Student: The target is a bacterial CheW-like domain-containing protein: MTVSRSTGDHRRTSKLFLLFRMEGDRYALDAREVVEVLPLLRLKRIPEAPEWVAGVFSHRGVLVPVLDLCAMAFGRAALARTSTRIVLVEYRARQDREPVWLGLILEQATDTLRCEPSAFRDYGLDNGGARYLGPVYEGPRGLVQWVRVEALLPDEVRALLFPPECGEGTA

The starting minibinder is: MSEDLDDEQRFIINYLIEAERDNGQGMSPEEEELFDEFINTSDEEKRRYLYEKLEEEVYERYPYFRRRR

Computed backbone of the complex, before any changes:
């Protein structure tokens, strides 16, 4: 291997994160889980779903359920600004199946961060019942908390949004 | 004008995401520097120049992005 000072070699071990904010604090999604960043769109409401399930929309012929993360984490709906976006992610609703699309309404989804995953540390924060909140990166511009897409949905809501088809109930 | 900027920013972010998923190669160091400047500059004329440079790289690498705006 040729010794290189280029940032290209460094980036092979780093990850790109999409940054966003909730209640003024910064959070991150692993960009490899992100499919596409869309503008905020009108959604069809789902009757009797939790208030933080914002609705559904059709994207490229696929019906996509959408969560409002600020509502889920803090009980307050995301602000409808041009920087508020629907971030489409790959979500593994079933371990034995291909990932499905899940939309996330995220405020200020306007910047990225490249850093080593090992730079995120567990500082023993009490995340309450928010199991989707992961380790924290202490950067020069403050803290960033990793959001784990795989942990976003409780079992009962997952079943509501991604029900198994008839005849697919085998383990 | 700020709505156009938000659309341009979102377009480049989608390029960064696509590049990151594409065999894990990500952006070149040059592209990352251009993106950092694009996000952080308050000079509208410089921002427009940076977007044009980034847009050229996007279309060169992913021609189908012309249809995703």
């Amino acid at each position: 291997m040729t010794v290189s000072r280029s940032t290209g070699d460094h980036r092979r071990t780093s990850k790109l994160f999409l940054l966003f904010r909730m209640e003024g604090d910064r959070y991150a999604l692993d960009a490899r889980e992100v499919v596409e960043v869309l503008p905020l769109l009108r959604l069809k409401r789902i009757p009797e779903a939790p208030e933080w399930v914002a609705g559904v929309f059709s994207h490229r012929g696929v019906l996509v359920p959408v969560l409002d993360l600020c509502a889920m984490a803090f009980g307050r709906a995301a602000l409808a600004r041009t920087s508020t976006r629907i971030v489409l992610v790959e979500y593994r609703a079933r371990q034995d199946r291909e990932p499905v699309w899940l939309g996330l309404i995220l405020e200020q989804a306007t910047d990225t961060l490249r850093c080593e995953p090992s730079a995120f540390r567990d500082y023993g924060l009490d995340n309450g019942g928010a199991r989707y909140l992961g380790p924290v990166y202490e950067g020069p511009r403050g803290l960033v908390q990793w959001v784990r897409v795989e942990a976003l949905l409780p079992d009962e809501v997952r079943a509501l949004l991604f029900p198994p088809e008839c005849g697919e109930g085998t383990a | 004008m700020s709505e156009d900027l938000d659309d341009e920013q979102r377009f480049i972010i989608n390029y960064l995401i696509e590049a990151e998923r594409d065999n894990g190669q990500g952006m070149s160091p040059e592209e990352e520097e251009l993106f950092d400047e694009f996000i952080n500059t308050s000079d509208e004329e410089k921002r427009r120049y940076l977007y044009e440079k980034l847009e050229e790289e996007v279309y060169e690498r992913y021609p189908y992005f012309r249809r995703r705006r």

Tutor: All structures and effects on binding here come from a prediction model, so they are presumably fair estimates, but none is measured.

Student: What happens with Q to E at position 9 and R to H at position 10?

Tutor: The design is predicted to bind far worse. The binder's Q9 hydrogen-bonds to target R85 and rests on T110, whereas E9 only grazes them. Binder R10 lies across target V37, L38, P39 and R85, but the shorter histidine keeps just P39 and R85. Either loss could matter, and the starting design stays the reference.

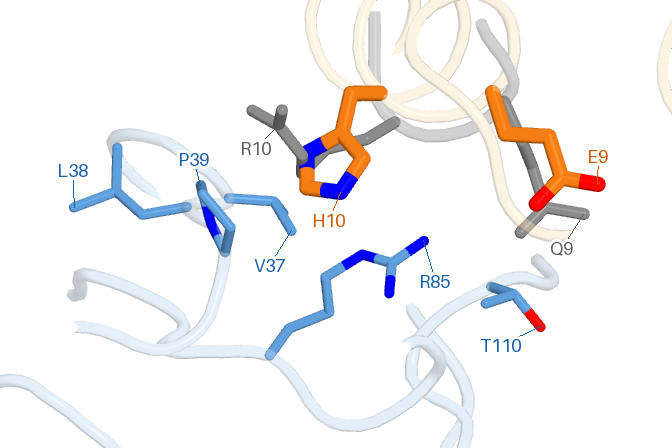
Q to E at position 9 and R to H at position 10 near target V37, P39, R85 and T110, with old side chains gray, new ones orange and target residues blue. The close-ups each come from a single predicted structure, whose polar contacts are dashed; the text goes by what most predictions agree on, which may be fewer bonds.

Student: And E to K at position 32 with F to L at position 35?

Tutor: That pair is expected to hurt. In the binder's second helix, E32 forms salt bridges with target R11 and R114, and F35 leans on target T112. Neither new residue holds a contact, and lysine's positive charge plausibly suits those arginines poorly.

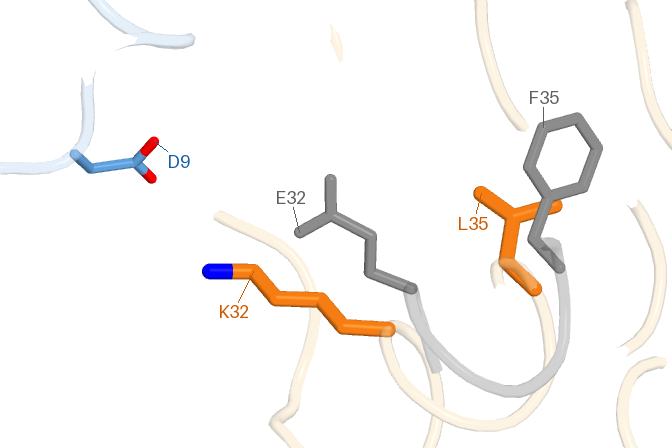
E to K at position 32 and F to L at position 35 near target D9, with the old binder laid onto the new pose.

Student: What about D to Y at position 6 and I to V at position 39?

Tutor: Predicted binding hardly changes. Tyrosine gives up the aspartate's hydrogen bond to target T82 but lies against T82 and S83, perhaps an even trade. Binder position 39 only brushes the target with either residue.

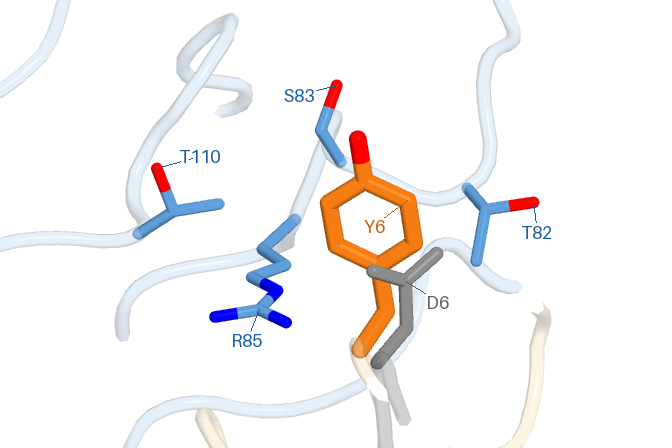
D to Y at position 6 near target T82, S83 and R85.

Student: How does N to T at position 23 fare?

Tutor: It makes no real difference, by the model. Binder N23 just skims target R32, and threonine has no lasting contact, so little is at stake.

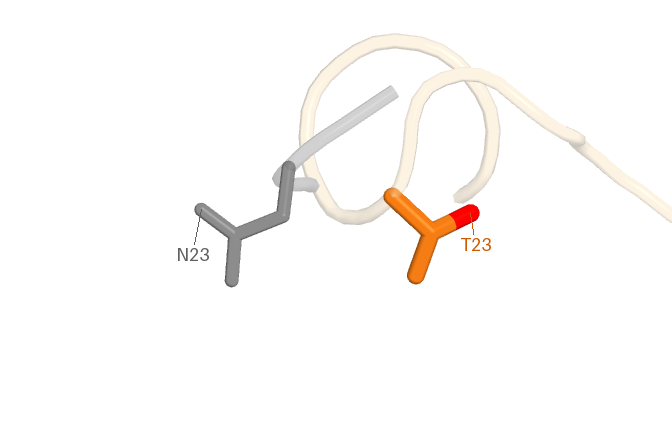
N to T at position 23, with no target residue close enough to draw.

Student: What of L to E at position 16 and R to V at position 68?

Tutor: This design is a better predicted binder and becomes the reference. The binder's leucine scarcely reaches the target, while glutamate settles against target L16 and T112 and hydrogen-bonds to T112. Near the binder's end, valine gives up a salt bridge with target E36 but removes a positive charge beside target R60. Either replacement might supply the gain, which comes although binder E32 loses target R114 and binder F35 leaves T112.

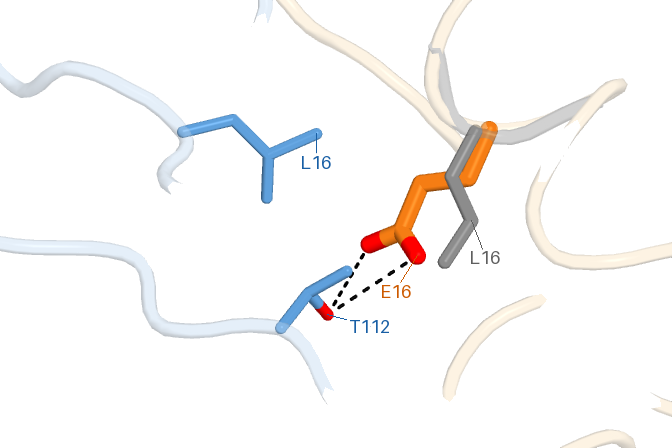
L to E at position 16 near target L16 and T112.

Student: What follows from E to D at position 20 and R to Q at position 21?

Tutor: The design is less likely to bind, by the model. Binder E20 bridges to target R32 and R114 and hydrogen-bonds to the target's L16 backbone; of these bonds, the shorter aspartate keeps only that to R114. Binder Q21 still bonds to target backbone but lacks arginine's salt bridge with target E90. Reach and charge both seem useful here.

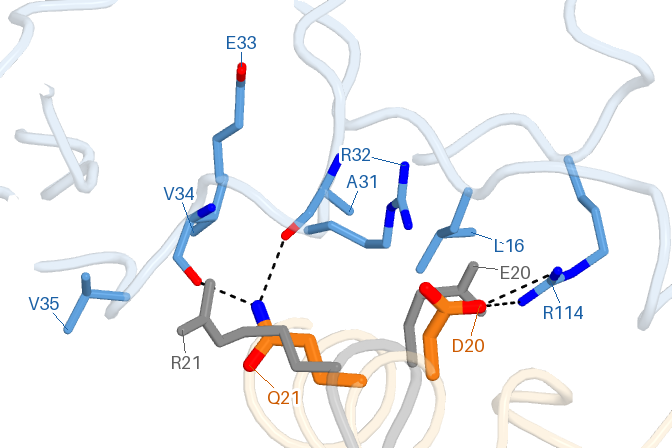
E to D at position 20 and R to Q at position 21 near target L16, R32, V34 and R114.

Student: And R to A at position 61 alone?

Tutor: It is expected to hurt greatly. Neither residue, in the binder's third helix, holds on to the target, yet the pose shifts: binder D6 loses its contacts with target T82 and R85, and binder E16 slips off target L16. Local contacts don't explain this, though the arginine may support the binder's own fold.

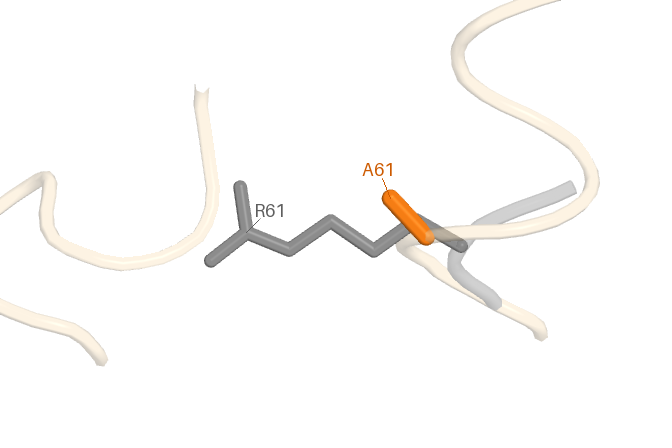
R to A at position 61, with the old binder laid onto the new pose and no target residue close enough to draw.

Student: What about N to Q at position 14 with E to L at position 20?

Tutor: This is a much poorer predicted binder, and the model cannot place it reliably. In the reference, binder N14 hydrogen-bonds to the backbone of target V37, and binder E20 pairs with target arginines. Leucine cannot make such salt bridges, but the blame can't be assigned to it alone.

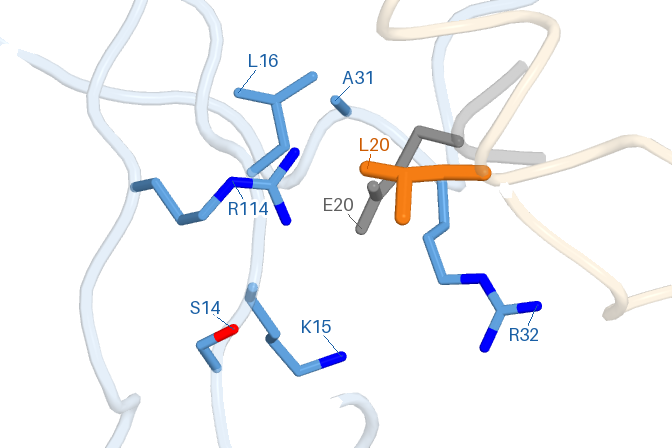
E to L at position 20 near target L16, R32 and R114.

Student: How about D to G at position 6 with N to T at position 23?

Tutor: Together they are expected to help, and this becomes the reference. Glycine loses target T82 but keeps the backbone hydrogen bond to target R85, while binder R10 gains one to the target's V37 backbone. Binder T23 has no steady contact and was neutral alone earlier, which points tentatively to position 6. The contacts don't fully explain it, since the tyrosine design gains that same R10 bond with no predicted benefit.

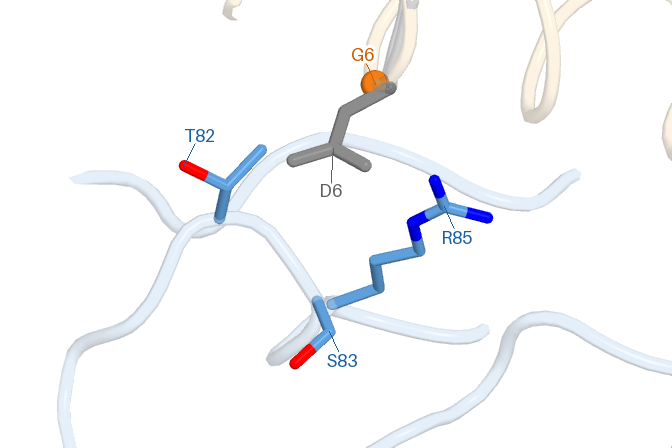
D to G at position 6 near target T82, S83 and R85.

Student: What do R to V at position 10 and N to Q at position 14 do?

Tutor: They make binding far less likely, by the model. Valine touches only target R85, giving up arginine's contacts with V37, L38 and P39, while glutamine preserves the asparagine's bond to the V37 backbone. The binder's G6 and Q9 also lose contacts. I suspect the missing arginine, although neither replacement is tested alone.

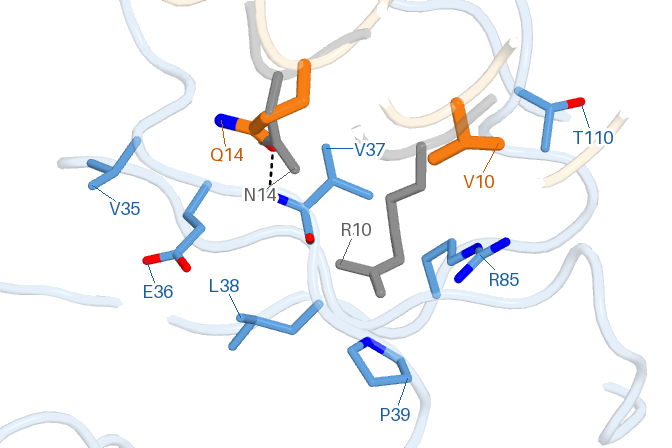
R to V at position 10 and N to Q at position 14 near target V37, L38, P39 and R85.

Student: And E to D at position 3 with E to R at position 32?

Tutor: The design is predicted to bind worse. Binder position 3 has little contact either way. Binder E32 has no steady partner in this reference, and arginine adds a salt bridge with target D111 and a hydrogen bond to T112. However, binder E20 loses its bridge to target R32, so new contacts need not mean a net gain.

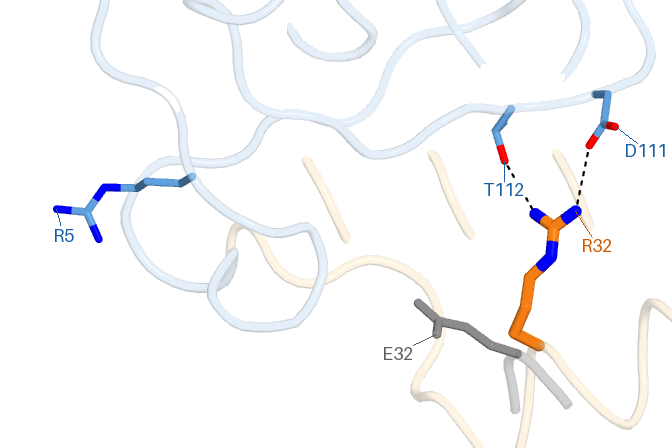
E to R at position 32 near target R5, D111 and T112.

Student: What about M to I at position 27?

Tutor: Predicted binding stays about level, so the reference stands. In this binder loop, methionine only brushes target R11. The isoleucine hydrogen-bonds to R11 through its backbone, apparently adding little.

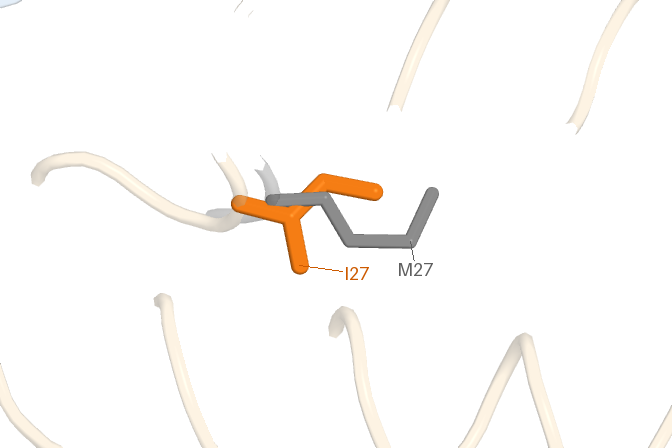
M to I at position 27, with no target residue close enough to draw.

Student: How do I to T at position 17 and D to A at position 36 fare?

Tutor: They are expected to hurt badly, and no dependable pose emerges. Binder I17 sits against target V34, a hydrophobic contact that the smaller, polar threonine would probably weaken. Binder D36 has no regular target contact, but its replacement could contribute too.

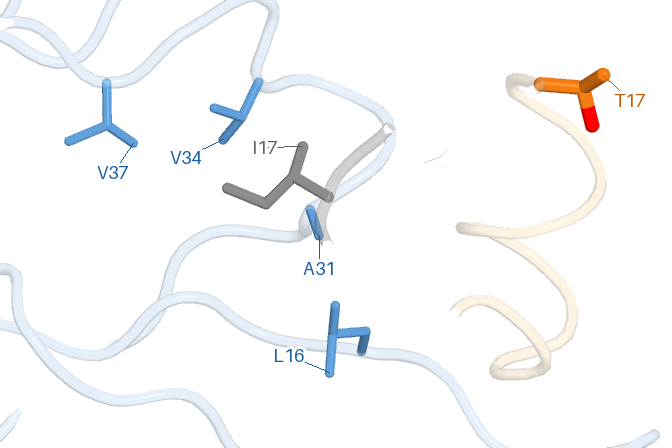
I to T at position 17 near target L16, V34 and V37, with the variant laid onto the reference pose.

Student: And G to M at position 6?

Tutor: This design is predicted to bind better and takes over as the reference. Methionine keeps the backbone bond to target R85 and adds packing against T82 and S83. Tyrosine reaches those residues too, so the advantage may lie in how a flexible, uncharged chain fits there.

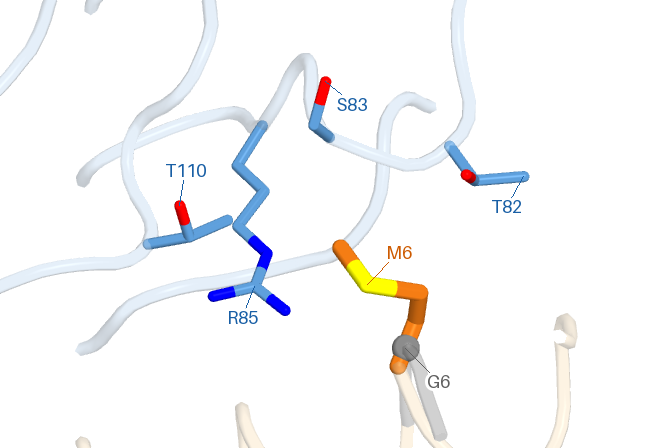
G to M at position 6 near target T82, S83 and R85.

Student: What of Q to E at position 25 and R to N at position 67?

Tutor: The design is about as likely to bind as the reference, by the model. The backbone of binder Q25 hydrogen-bonds to target R11 and R114; glutamate loses the R114 bond but nestles against R11, perhaps compensating. Neither residue at binder position 67 engages the target.

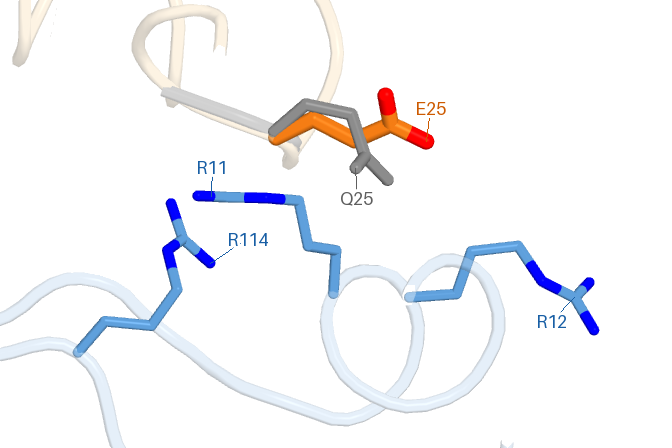
Q to E at position 25 near target R11, R12 and R114.

Student: And E to W at position 32?

Tutor: That gives a far poorer predicted binder. Binder E32 pairs with target R11 in this reference, whereas the bulky, neutral tryptophan only grazes target T112. Binder Q25 also loses its backbone bond to target R114. An acid seems to suit this arginine-rich area.

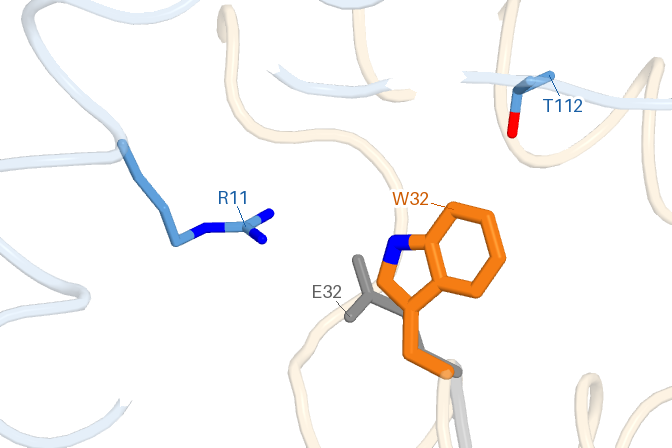
E to W at position 32 near target R11 and T112.

Student: Which design is best overall?

Tutor: The reference carrying M6, E16, T23 and V68, which is predicted to bind far better than the start, with a confidently modelled interface.

Its sequence is: MSEDLMDEQRFIINYEIEAERDTGQGMSPEEEELFDEFINTSDEEKRRYLYEKLEEEVYERYPYFRRVR

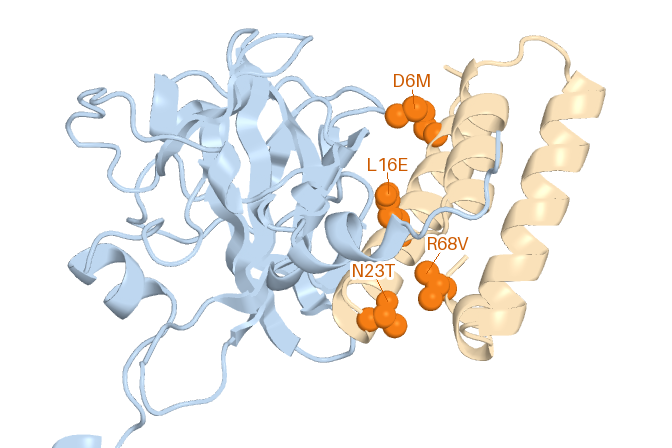
The whole final complex, with the target pale blue, the binder pale orange and side chains that differ from the start as orange spheres.

Student: So what does this target want from a binder?

Tutor: The predictions favor a first helix that carries most of the interface. It offers methionine at position 6 against target T82 and S83, glutamine at 9 for R85 and T110, and a long arginine at 10 across V37 to P39. Asparagine at 14 bonds to the target's V37 backbone, and hydrophobic isoleucine at 17 covers V34. Glutamate at 16 meets target T112, glutamate at 20 reaches R32 and R114, and arginine at 21 pairs with E90. Beyond that helix, the binder's loop backbone at 25 and glutamate at 32 engage target R11. Much of this rests on paired replacements, so individual roles remain inferences.

The predictions argue against shortening the side chains at binder positions 10, 20 and 21, making 17 polar, or putting a positive or bulky residue at 32. They also favor keeping the binder's R61, even though it has no steady contact with the target.